An arginine, with its long aliphatic stem and positively charged tip, projects from a strand of dTDP-4-dehydrorhamnose 3,5-epimerase, among a mixture of hydrophobic and polar side chains. This enzyme is the target for a minibinder of 64 residues.

The target sequence is: MSKENKHPQLIKGGIHADHRGQISFVNDMKFKTIERFYIISNSAENPLRAWQGHKIDNKYFYCMQGVIRVYFVKVDNWESPSKKLKVESVVLSANQSNILHIPEGYANAIESLEKDSKLISFSTLPLSRISEDEVRFENGMWAI

The starting design is: MEEIKVNSIEELKEEIKKKGLDINKDLKIINGYKDLLLFFKDKDILIDVPPKDKAKEIIEELFK

Backbone model:
Amino acid sequence: MSKENKHPQLIKGGIHADHRGQISFVNDMKFKTIERFYIISNSAENPLRAWQGHKIDNKYFYCMQGVIRVYFVKVDNWESPSKKLKVESVVLSANQSNILHIPEGYANAIESLEKDSKLISFSTLPLSRISEDEVRFENGMWAI
Amino acid sequence: MEEIKVNSIEELKEEIKKKGLDINKDLKIINGYKDLLLFFKDKDILIDVPPKDKAKEIIEELFK
Repeated sequence: MSKENKHPQLIKGGIHADHRGQISFVNDMKFKTIERFYIISNSAENPLRAWQGHKIDNKYFYCMQGVIRVYFVKVDNWESPSKKLKVESVVLSANQSNILHIPEGYANAIESLEKDSKLISFSTLPLSRISEDEVRFENGMWAI
Repeated sequence: MEEIKVNSIEELKEEIKKKGLDINKDLKIINGYKDLLLFFKDKDILIDVPPKDKAKEIIEELFK
């Protein structure tokens, strides 16, 4: 099916600076399907949040401060996933205005690479449907 | 940001030379979960050095 061929993609934006300051933008980001957002800030003691699986939700990640590495795996079986799945990653930086789109069917892990890094997560899933979507896996499920 | 993975001092030195990077200027060493990362801010380049225990040895050799 077409959704099993989807792969995480960067939606590239830019930064415009002039005498008034700067504007960071991602003009190719479409907000029509976005239902909510939240901001993740990992503590210095717990710089890694892993593994958050999403059966339905699409995540759009944007680093608003610092440097964040996002890992992702395509989950093959939600009840008994393989431990040998390919782990890929992308680094997001506040110095580049890019959004990482992670389609449904992936699990993600979020690593803060700088103190006080902040990541905005835009979600396509309304709160009323969260219980259908979320599957947590232990930190060691896939090797980073 | 450009991300580069290296597994030896030879690979690290070659990338530094190829990219025109200056290890004495604005280099930040970042502790990853299982690696060390060399962030060269002026060029917006991140060099990933896994695994972390070997990375410390490789980076120390670079600065000798």

The arginine is the target's R69. Every mutation is made in the binder, and each trial builds on the best design so far. Nothing here is measured: the structures are predicted, and each change in binding reflects how a model judges that variant's interface. The starting design has no reliable placement on the target.

Trial 1 makes the mutation E3V in the binder's first strand, and predicted binding is essentially unchanged. Valine removes a negative charge and generally suits a strand, but the model cannot place the binder with confidence before or after, so there are no contacts to interpret. The starting design stays.

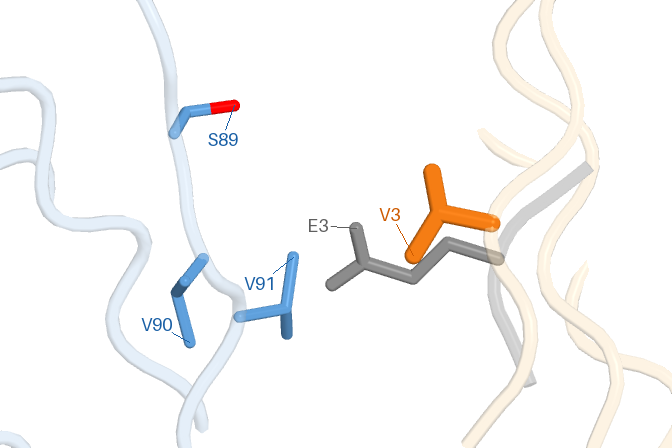
E3V is shown near target S89, V90 and V91, with the old side chain in gray, the new one in orange and target residues in blue. Throughout, dashed lines are the polar contacts of just the one model drawn; the text follows the consensus of the predictions, so the two can differ.

Trial 2, D44A in the fourth strand, is predicted to diminish binding. Alanine trims away a carboxylate and leaves a methyl group. With the binder's position still uncertain, no contact accounts for the loss, and the mutation is dropped.

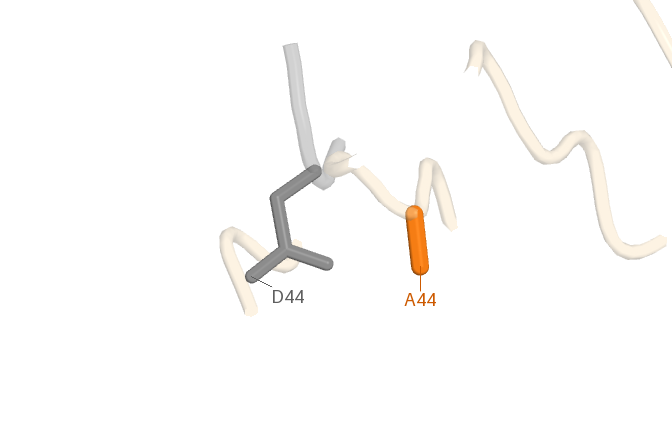
D44A is shown with the two designs overlaid and no target residue close enough to draw.

In trial 3, L37W in the third strand gives what is expected to be a weaker binder. Tryptophan offers a broad surface for packing, yet no dependable interface emerges to show what it meets. The binder keeps L37.

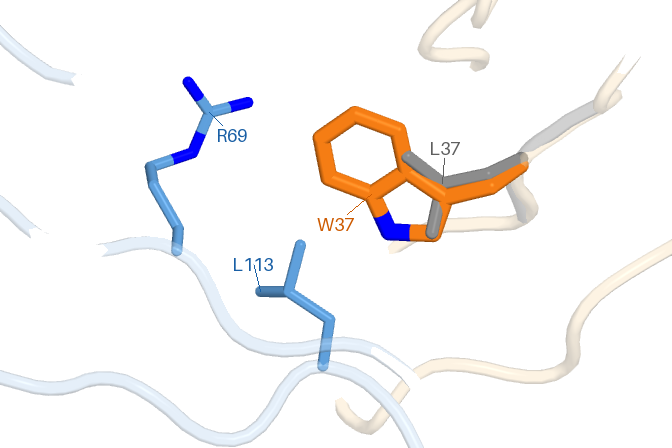
L37W is shown with target R69 and L113.

Trial 4 pairs K41L in a loop with D44H in the fourth strand, and together they are predicted to diminish binding. Both replace charged side chains, but the placement remains unsettled and neither can be singled out as the cause. Both are discarded.

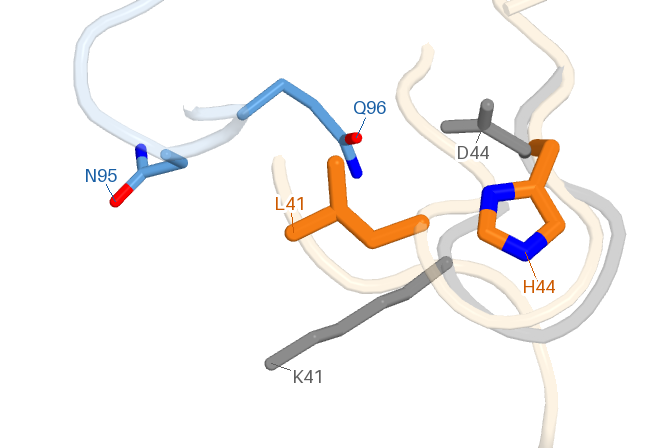
K41L and D44H appear with target N95 and Q96.

The variant in trial 5, with the loop mutation D35Y, is expected to be a weaker binder. A short acid becomes a large aromatic residue, again without trustworthy contacts to explain the result. The starting design is still the best design so far.

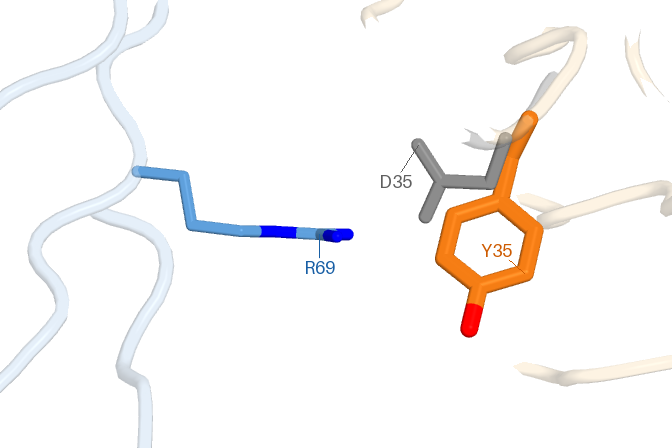
D35Y is shown beside target R69.

Trial 6 combines N7S, Y33I and D48H, and the set is predicted to boost binding. The binder now takes a definite position. Its loop residue I33 nestles against target A44 and the stretch from S112 to K115, and its backbone forms a hydrogen bond with the backbone of target L113. In the fourth strand, binder H48 grazes target R69 and L113, while S7, in a binder loop, makes no consistent contact.

Isoleucine may fit this surface more easily than the longer tyrosine, letting the two backbones approach. That is an inference, since the three mutations arrive together. All are carried forward.

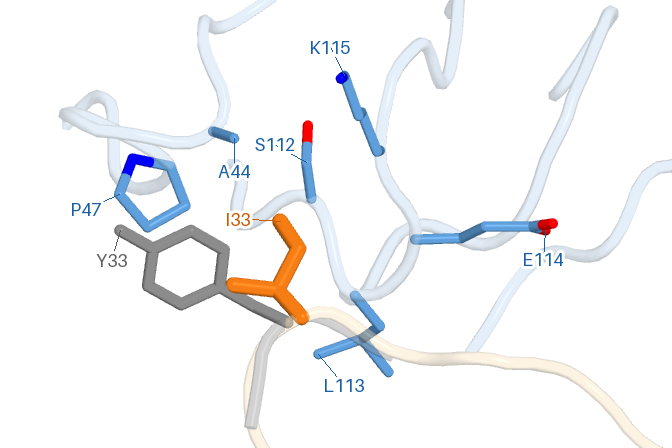
Y33I is shown among target A44, P47, S112, L113, E114 and K115.

Trial 7 introduces E3L, I33V, F39I and K41L, and the result is expected to be a much weaker binder. Beforehand, binder E3 forms a salt bridge with target R69 and rests against V91, binder F39 lies against target N95 and Q96, and binder K41 brushes N95. Afterward, the model cannot settle on a placement. Leucine cannot replace the salt bridge, and the side chains at binder positions 33 and 39 both shrink, so several supports may be weakened at once. None of these mutations is kept.

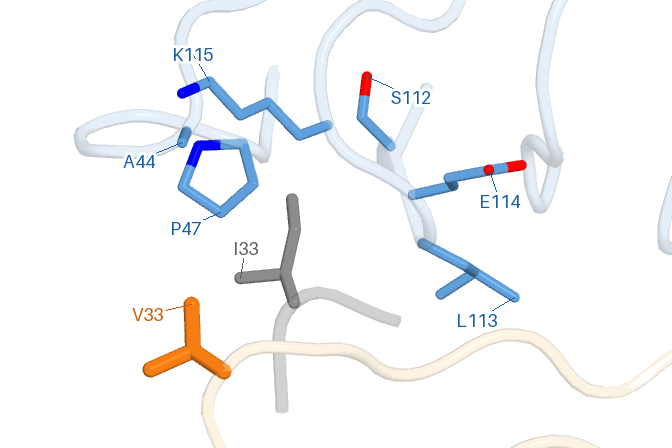
I33V appears with target A44, P47 and S112 through K115.

Trial 8, with E3Y, I33E, K34E and L46M, is predicted to diminish binding sharply. The placement again becomes unreliable. Binder K34 and L46 start with only glancing contacts, to target E111 and V91 respectively, whereas E3 and I33 have a salt bridge and extensive packing to lose. Putting two glutamates in a loop near target E111 and E114 could also cause repulsion. The trial 6 design stands.

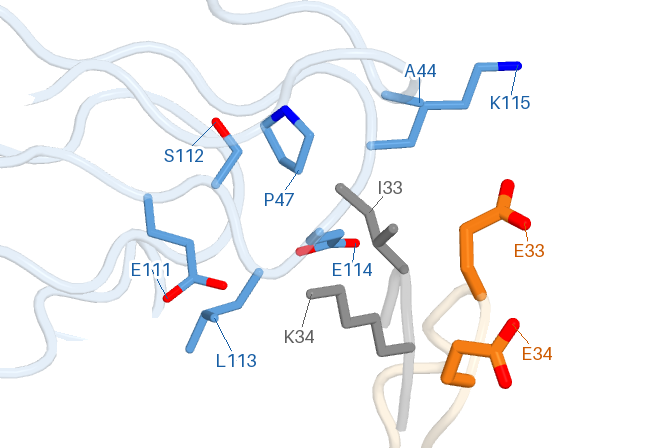
I33E and K34E are shown with target A44, P47 and E111 through K115.

In trial 9, I30F in the second strand and F39Y in the third are expected to make a stronger binder. Locally, contact actually thins. Binder I30 lies against target V67 and E114, but F30 keeps only V67, and binder Y39 merely skims Q96 where F39 meets both N95 and Q96.

The whole binder shifts, however. Its I33 gains packing against target L48 and a backbone hydrogen bond to E111. Its E3 gives up the salt bridge with target R69 and gains a hydrogen bond to the backbone of V91, while its K28 leaves target N95. The benefit plausibly comes from this new seating, which is why contacts away from a mutation deserve inspection. Both mutations are retained.

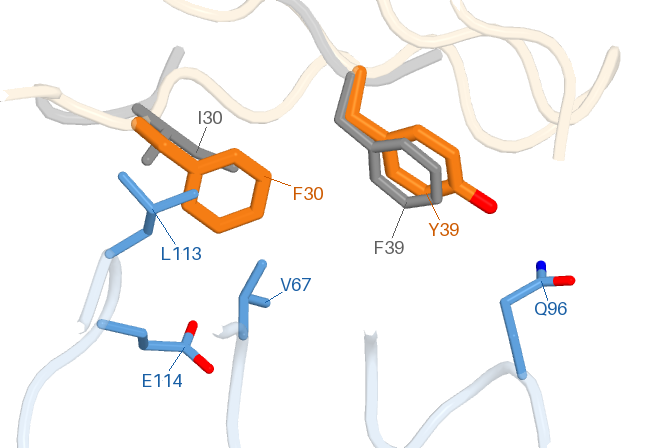
I30F and F39Y are shown with target V67, Q96, L113 and E114.

Trial 10 brings K5E, G32S, K41P and L46V, which are predicted to boost binding. Binder G32, having no side chain, makes only faint contact with the target. S32 adds a hydroxyl that hydrogen bonds to target R69, Y71 and E111. A hydroxyl can both donate and accept, which suits a tight cluster of basic, phenolic and acidic groups.

Binder E5, like the lysine before it, has no lasting contact, P41 comes lightly against target N95, and V46 preserves the packing on target V91. Elsewhere, binder F30 reaches target E114 and binder Y39 packs and hydrogen bonds with S93, while binder L37 loses its packing against R69 and L113. Serine offers the most persuasive explanation, though it is not tested alone. All four go forward.

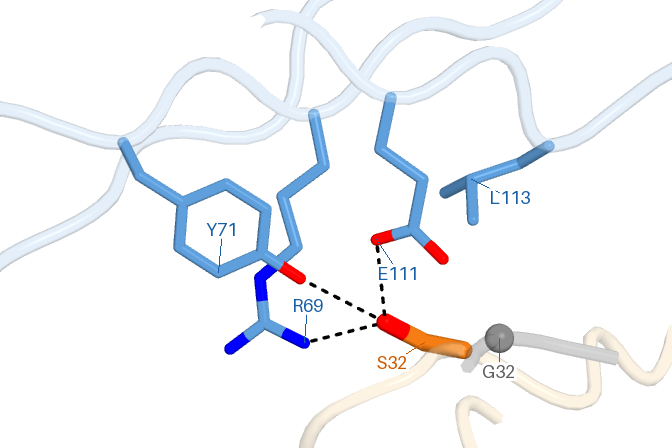
G32S is shown among target R69, Y71, E111 and L113.

With I29V, D53S and K56E, trial 11 yields what is expected to be a weaker binder. Position 29 is in the binder's second strand and the others are in its second helix, and none engages the target consistently in either form. Binder Y39 does lose its packing against target S93. An indirect effect is possible, but the contacts do not show how it would arise, and the set is dropped.

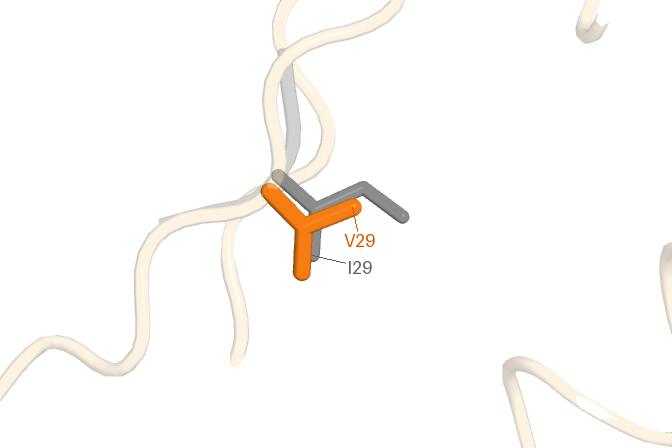
I29V is shown with no target residue near enough to draw.

Trial 12 makes the single mutation L36W in the third strand, and it is predicted to boost binding. Neither leucine nor tryptophan holds a contact with the target, so the interface does not explain the gain. The larger ring might help support the binder's own fold. W36 joins the best design so far.

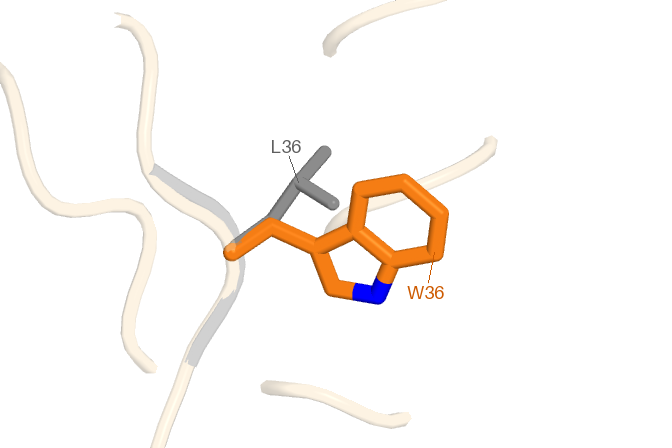
L36W is shown without target residues, as none lies close enough.

Trial 13 tries M1N, F30W, D35W and D44L, and a far weaker binder is expected. In the best design so far, M1 lies against target V91 and Q96, F30 covers target V67 and L113, D35 forms a salt bridge with target R69, and D44 just reaches target Q96. The variant has no dependable placement. It shortens a hydrophobic side chain into a polar one, enlarges a ring that may already fit, and removes the arginine's charged partner. Any of these could contribute, and all four mutations are rejected.

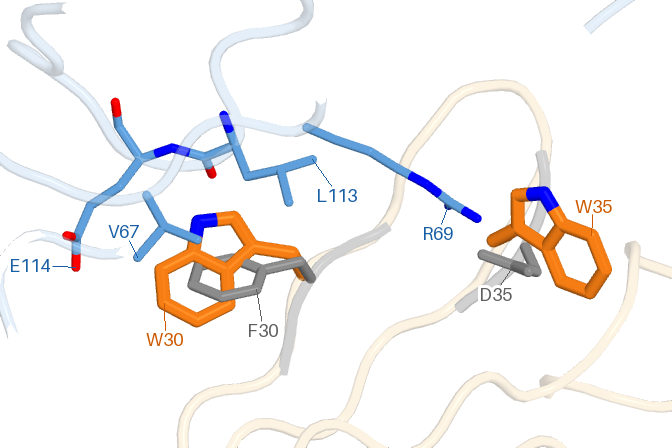
F30W and D35W appear with target V67, R69, L113 and E114.

In trial 14, M1Y, K28Y and L37Q are predicted to diminish binding greatly. Binder K28 by now forms a salt bridge with target E114, which tyrosine cannot reproduce. A rigid ring also replaces the flexible methionine against target V91 and Q96, and a polar amide replaces the leucine that skims target R69, V91 and L113. The model loses confidence in the binder's position, leaving these possible causes unresolved. The trial 12 design remains.

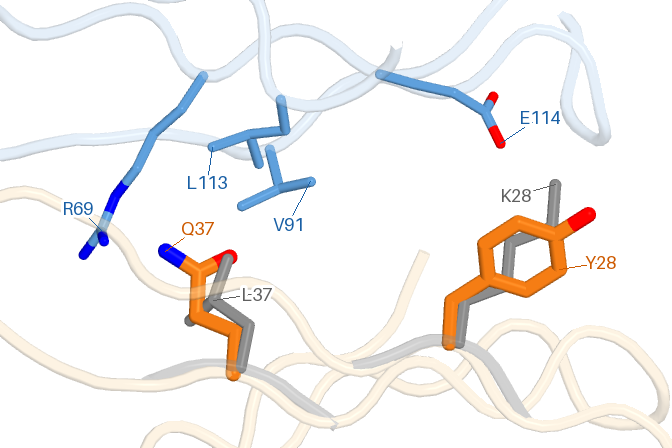
K28Y and L37Q are shown with target R69, V91, L113 and E114.

Trial 15, D44G alone, is expected to give a stronger binder. Position 44 has only marginal contact with target Q96 before and after, but nearby binder residues gain: Y39 now packs against Q96 and hydrogen bonds to it, and the backbone of P41 hydrogen bonds to it too. Glycine's small size or backbone freedom probably lets this segment settle around the glutamine. Alanine is unfavorable here in trial 2, although in a design with no settled interface, so smaller is not automatically better. G44 is kept.

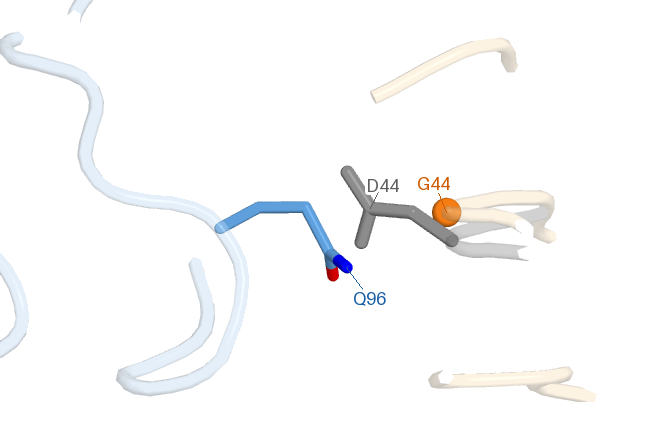
D44G is shown beside target Q96.

Trial 16 combines K28N, K34R and Y39Q, and is predicted to diminish binding substantially. Binder N28 loses the lysine's salt bridge with target E114. Binder R34 keeps the packing on target I144 and adds contacts with R69 and V87, including a hydrogen bond to the V87 backbone, but brings its positive charge close to that of R69. Binder Q39 retains the hydrogen bond to target S93 while losing the one to Q96 and the ring's packing against V67, S93 and Q96. Binder M1 also slips off target V91.

The new contacts apparently cannot offset some combination of repulsion, lost packing and a broken charge pair. None of the three mutations is adopted.

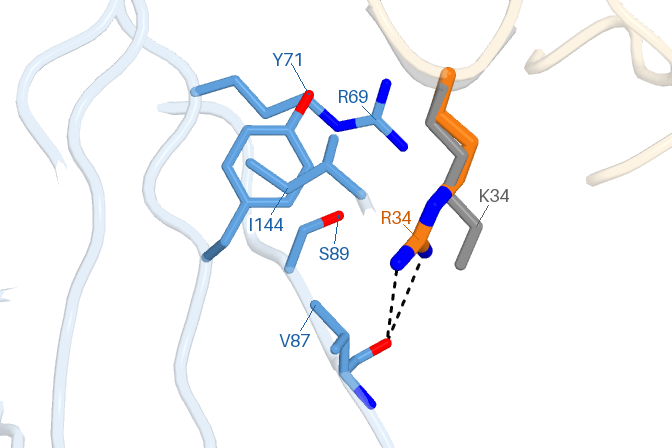
K34R is shown among target R69, Y71, V87, S89 and I144.

The trial 17 variant carries K28R, S32Y, K34V and G44I, and is expected to be a much weaker binder. It can no longer be placed reliably. Arginine preserves the charge facing target E114, but tyrosine is probably too large for the serine's niche among target R69, Y71 and E111. Valine shortens the side chain that reaches target I144, and isoleucine adds bulk where glycine is favored. The effects cannot be separated, and the set is discarded.

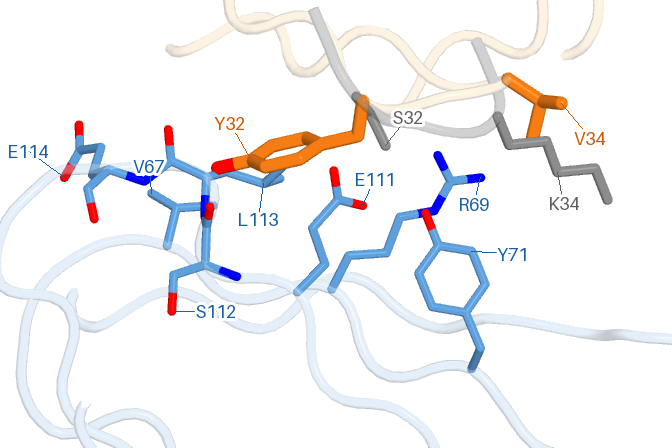
S32Y and K34V appear with target V67, R69, Y71 and E111 through E114.

Trial 18, E3M, is predicted to diminish binding. Binder E3 lies along target V90 and V91 and hydrogen bonds to the V91 backbone, whereas M3 only brushes S89, V90 and V91. Binder K34 gains a hydrogen bond to the backbone of target V87, and binder L37 gains packing against R69, but these do not compensate. Although valines might seem to invite a hydrophobic partner, the carboxylate's bond to the backbone appears to hold this side chain in place. E3 stays.

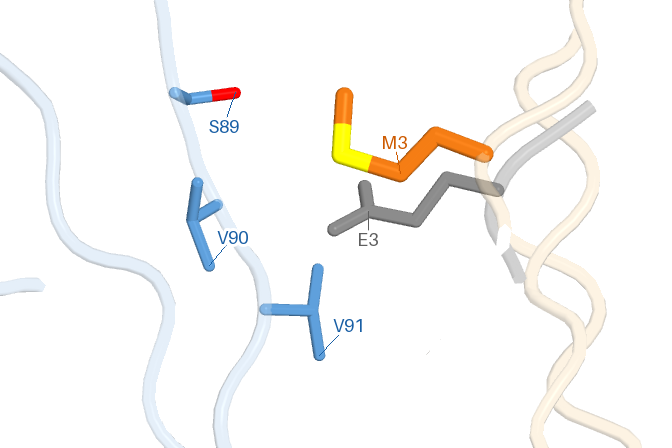
E3M is shown with target S89, V90 and V91.

The best design overall is the one from trial 15, carrying K5E, N7S, I30F, G32S, Y33I, L36W, F39Y, K41P, D44G, L46V and D48H. It has a confidently modelled interface and is expected to be a far stronger binder than the starting design.

Its sequence is: MEEIEVSSIEELKEEIKKKGLDINKDLKIFNSIKDWLLYFPDKGIVIHVPPKDKAKEIIEELFK

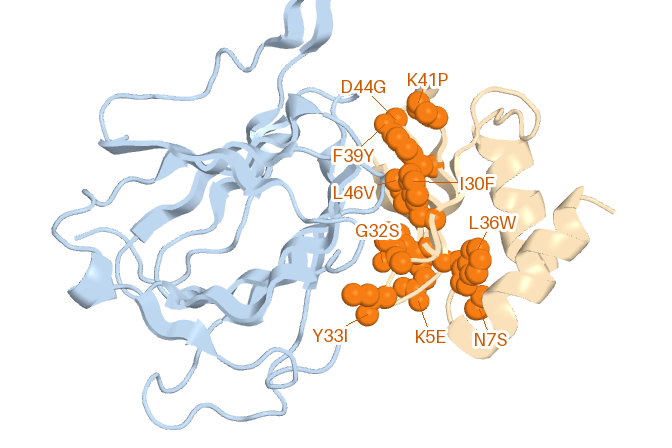
The final complex is shown with the target in pale blue, the binder in pale orange and the side chains that differ from the start as orange spheres.

The predictions favor a binder that surrounds target R69 with polar partners: a small hydroxyl at binder position 32, which also reaches target Y71 and E111, an acid at 35 for a salt bridge, and a hydrogen-bonding histidine at 48. Around that center they favor hydrophobic packing, with binder F30 on target V67, L113 and E114, binder I33 on target L48, E111 and I144, and binder M1 and V46 on target V91. The binder's K34 adds packing against target I144, and its K28 supplies a positive charge opposite target E114.

They also favor a glutamate at binder position 3 to meet the backbone of target V91, and a tyrosine at 39 that both packs and hydrogen bonds at target S93 and Q96. Glycine at 44 appears to help that tyrosine and the backbone of binder P41 engage Q96. Single mutations support E3, G44 and, for reasons the contacts leave open, W36; the other preferences rest on modelled contacts and grouped mutations. On that evidence, the predictions argue against bulk at binder positions 32 and 44, an acid at 33, a positive charge crowding target R69, and trading the binder's salt bridges or hydrogen bonds for hydrophobic surface alone.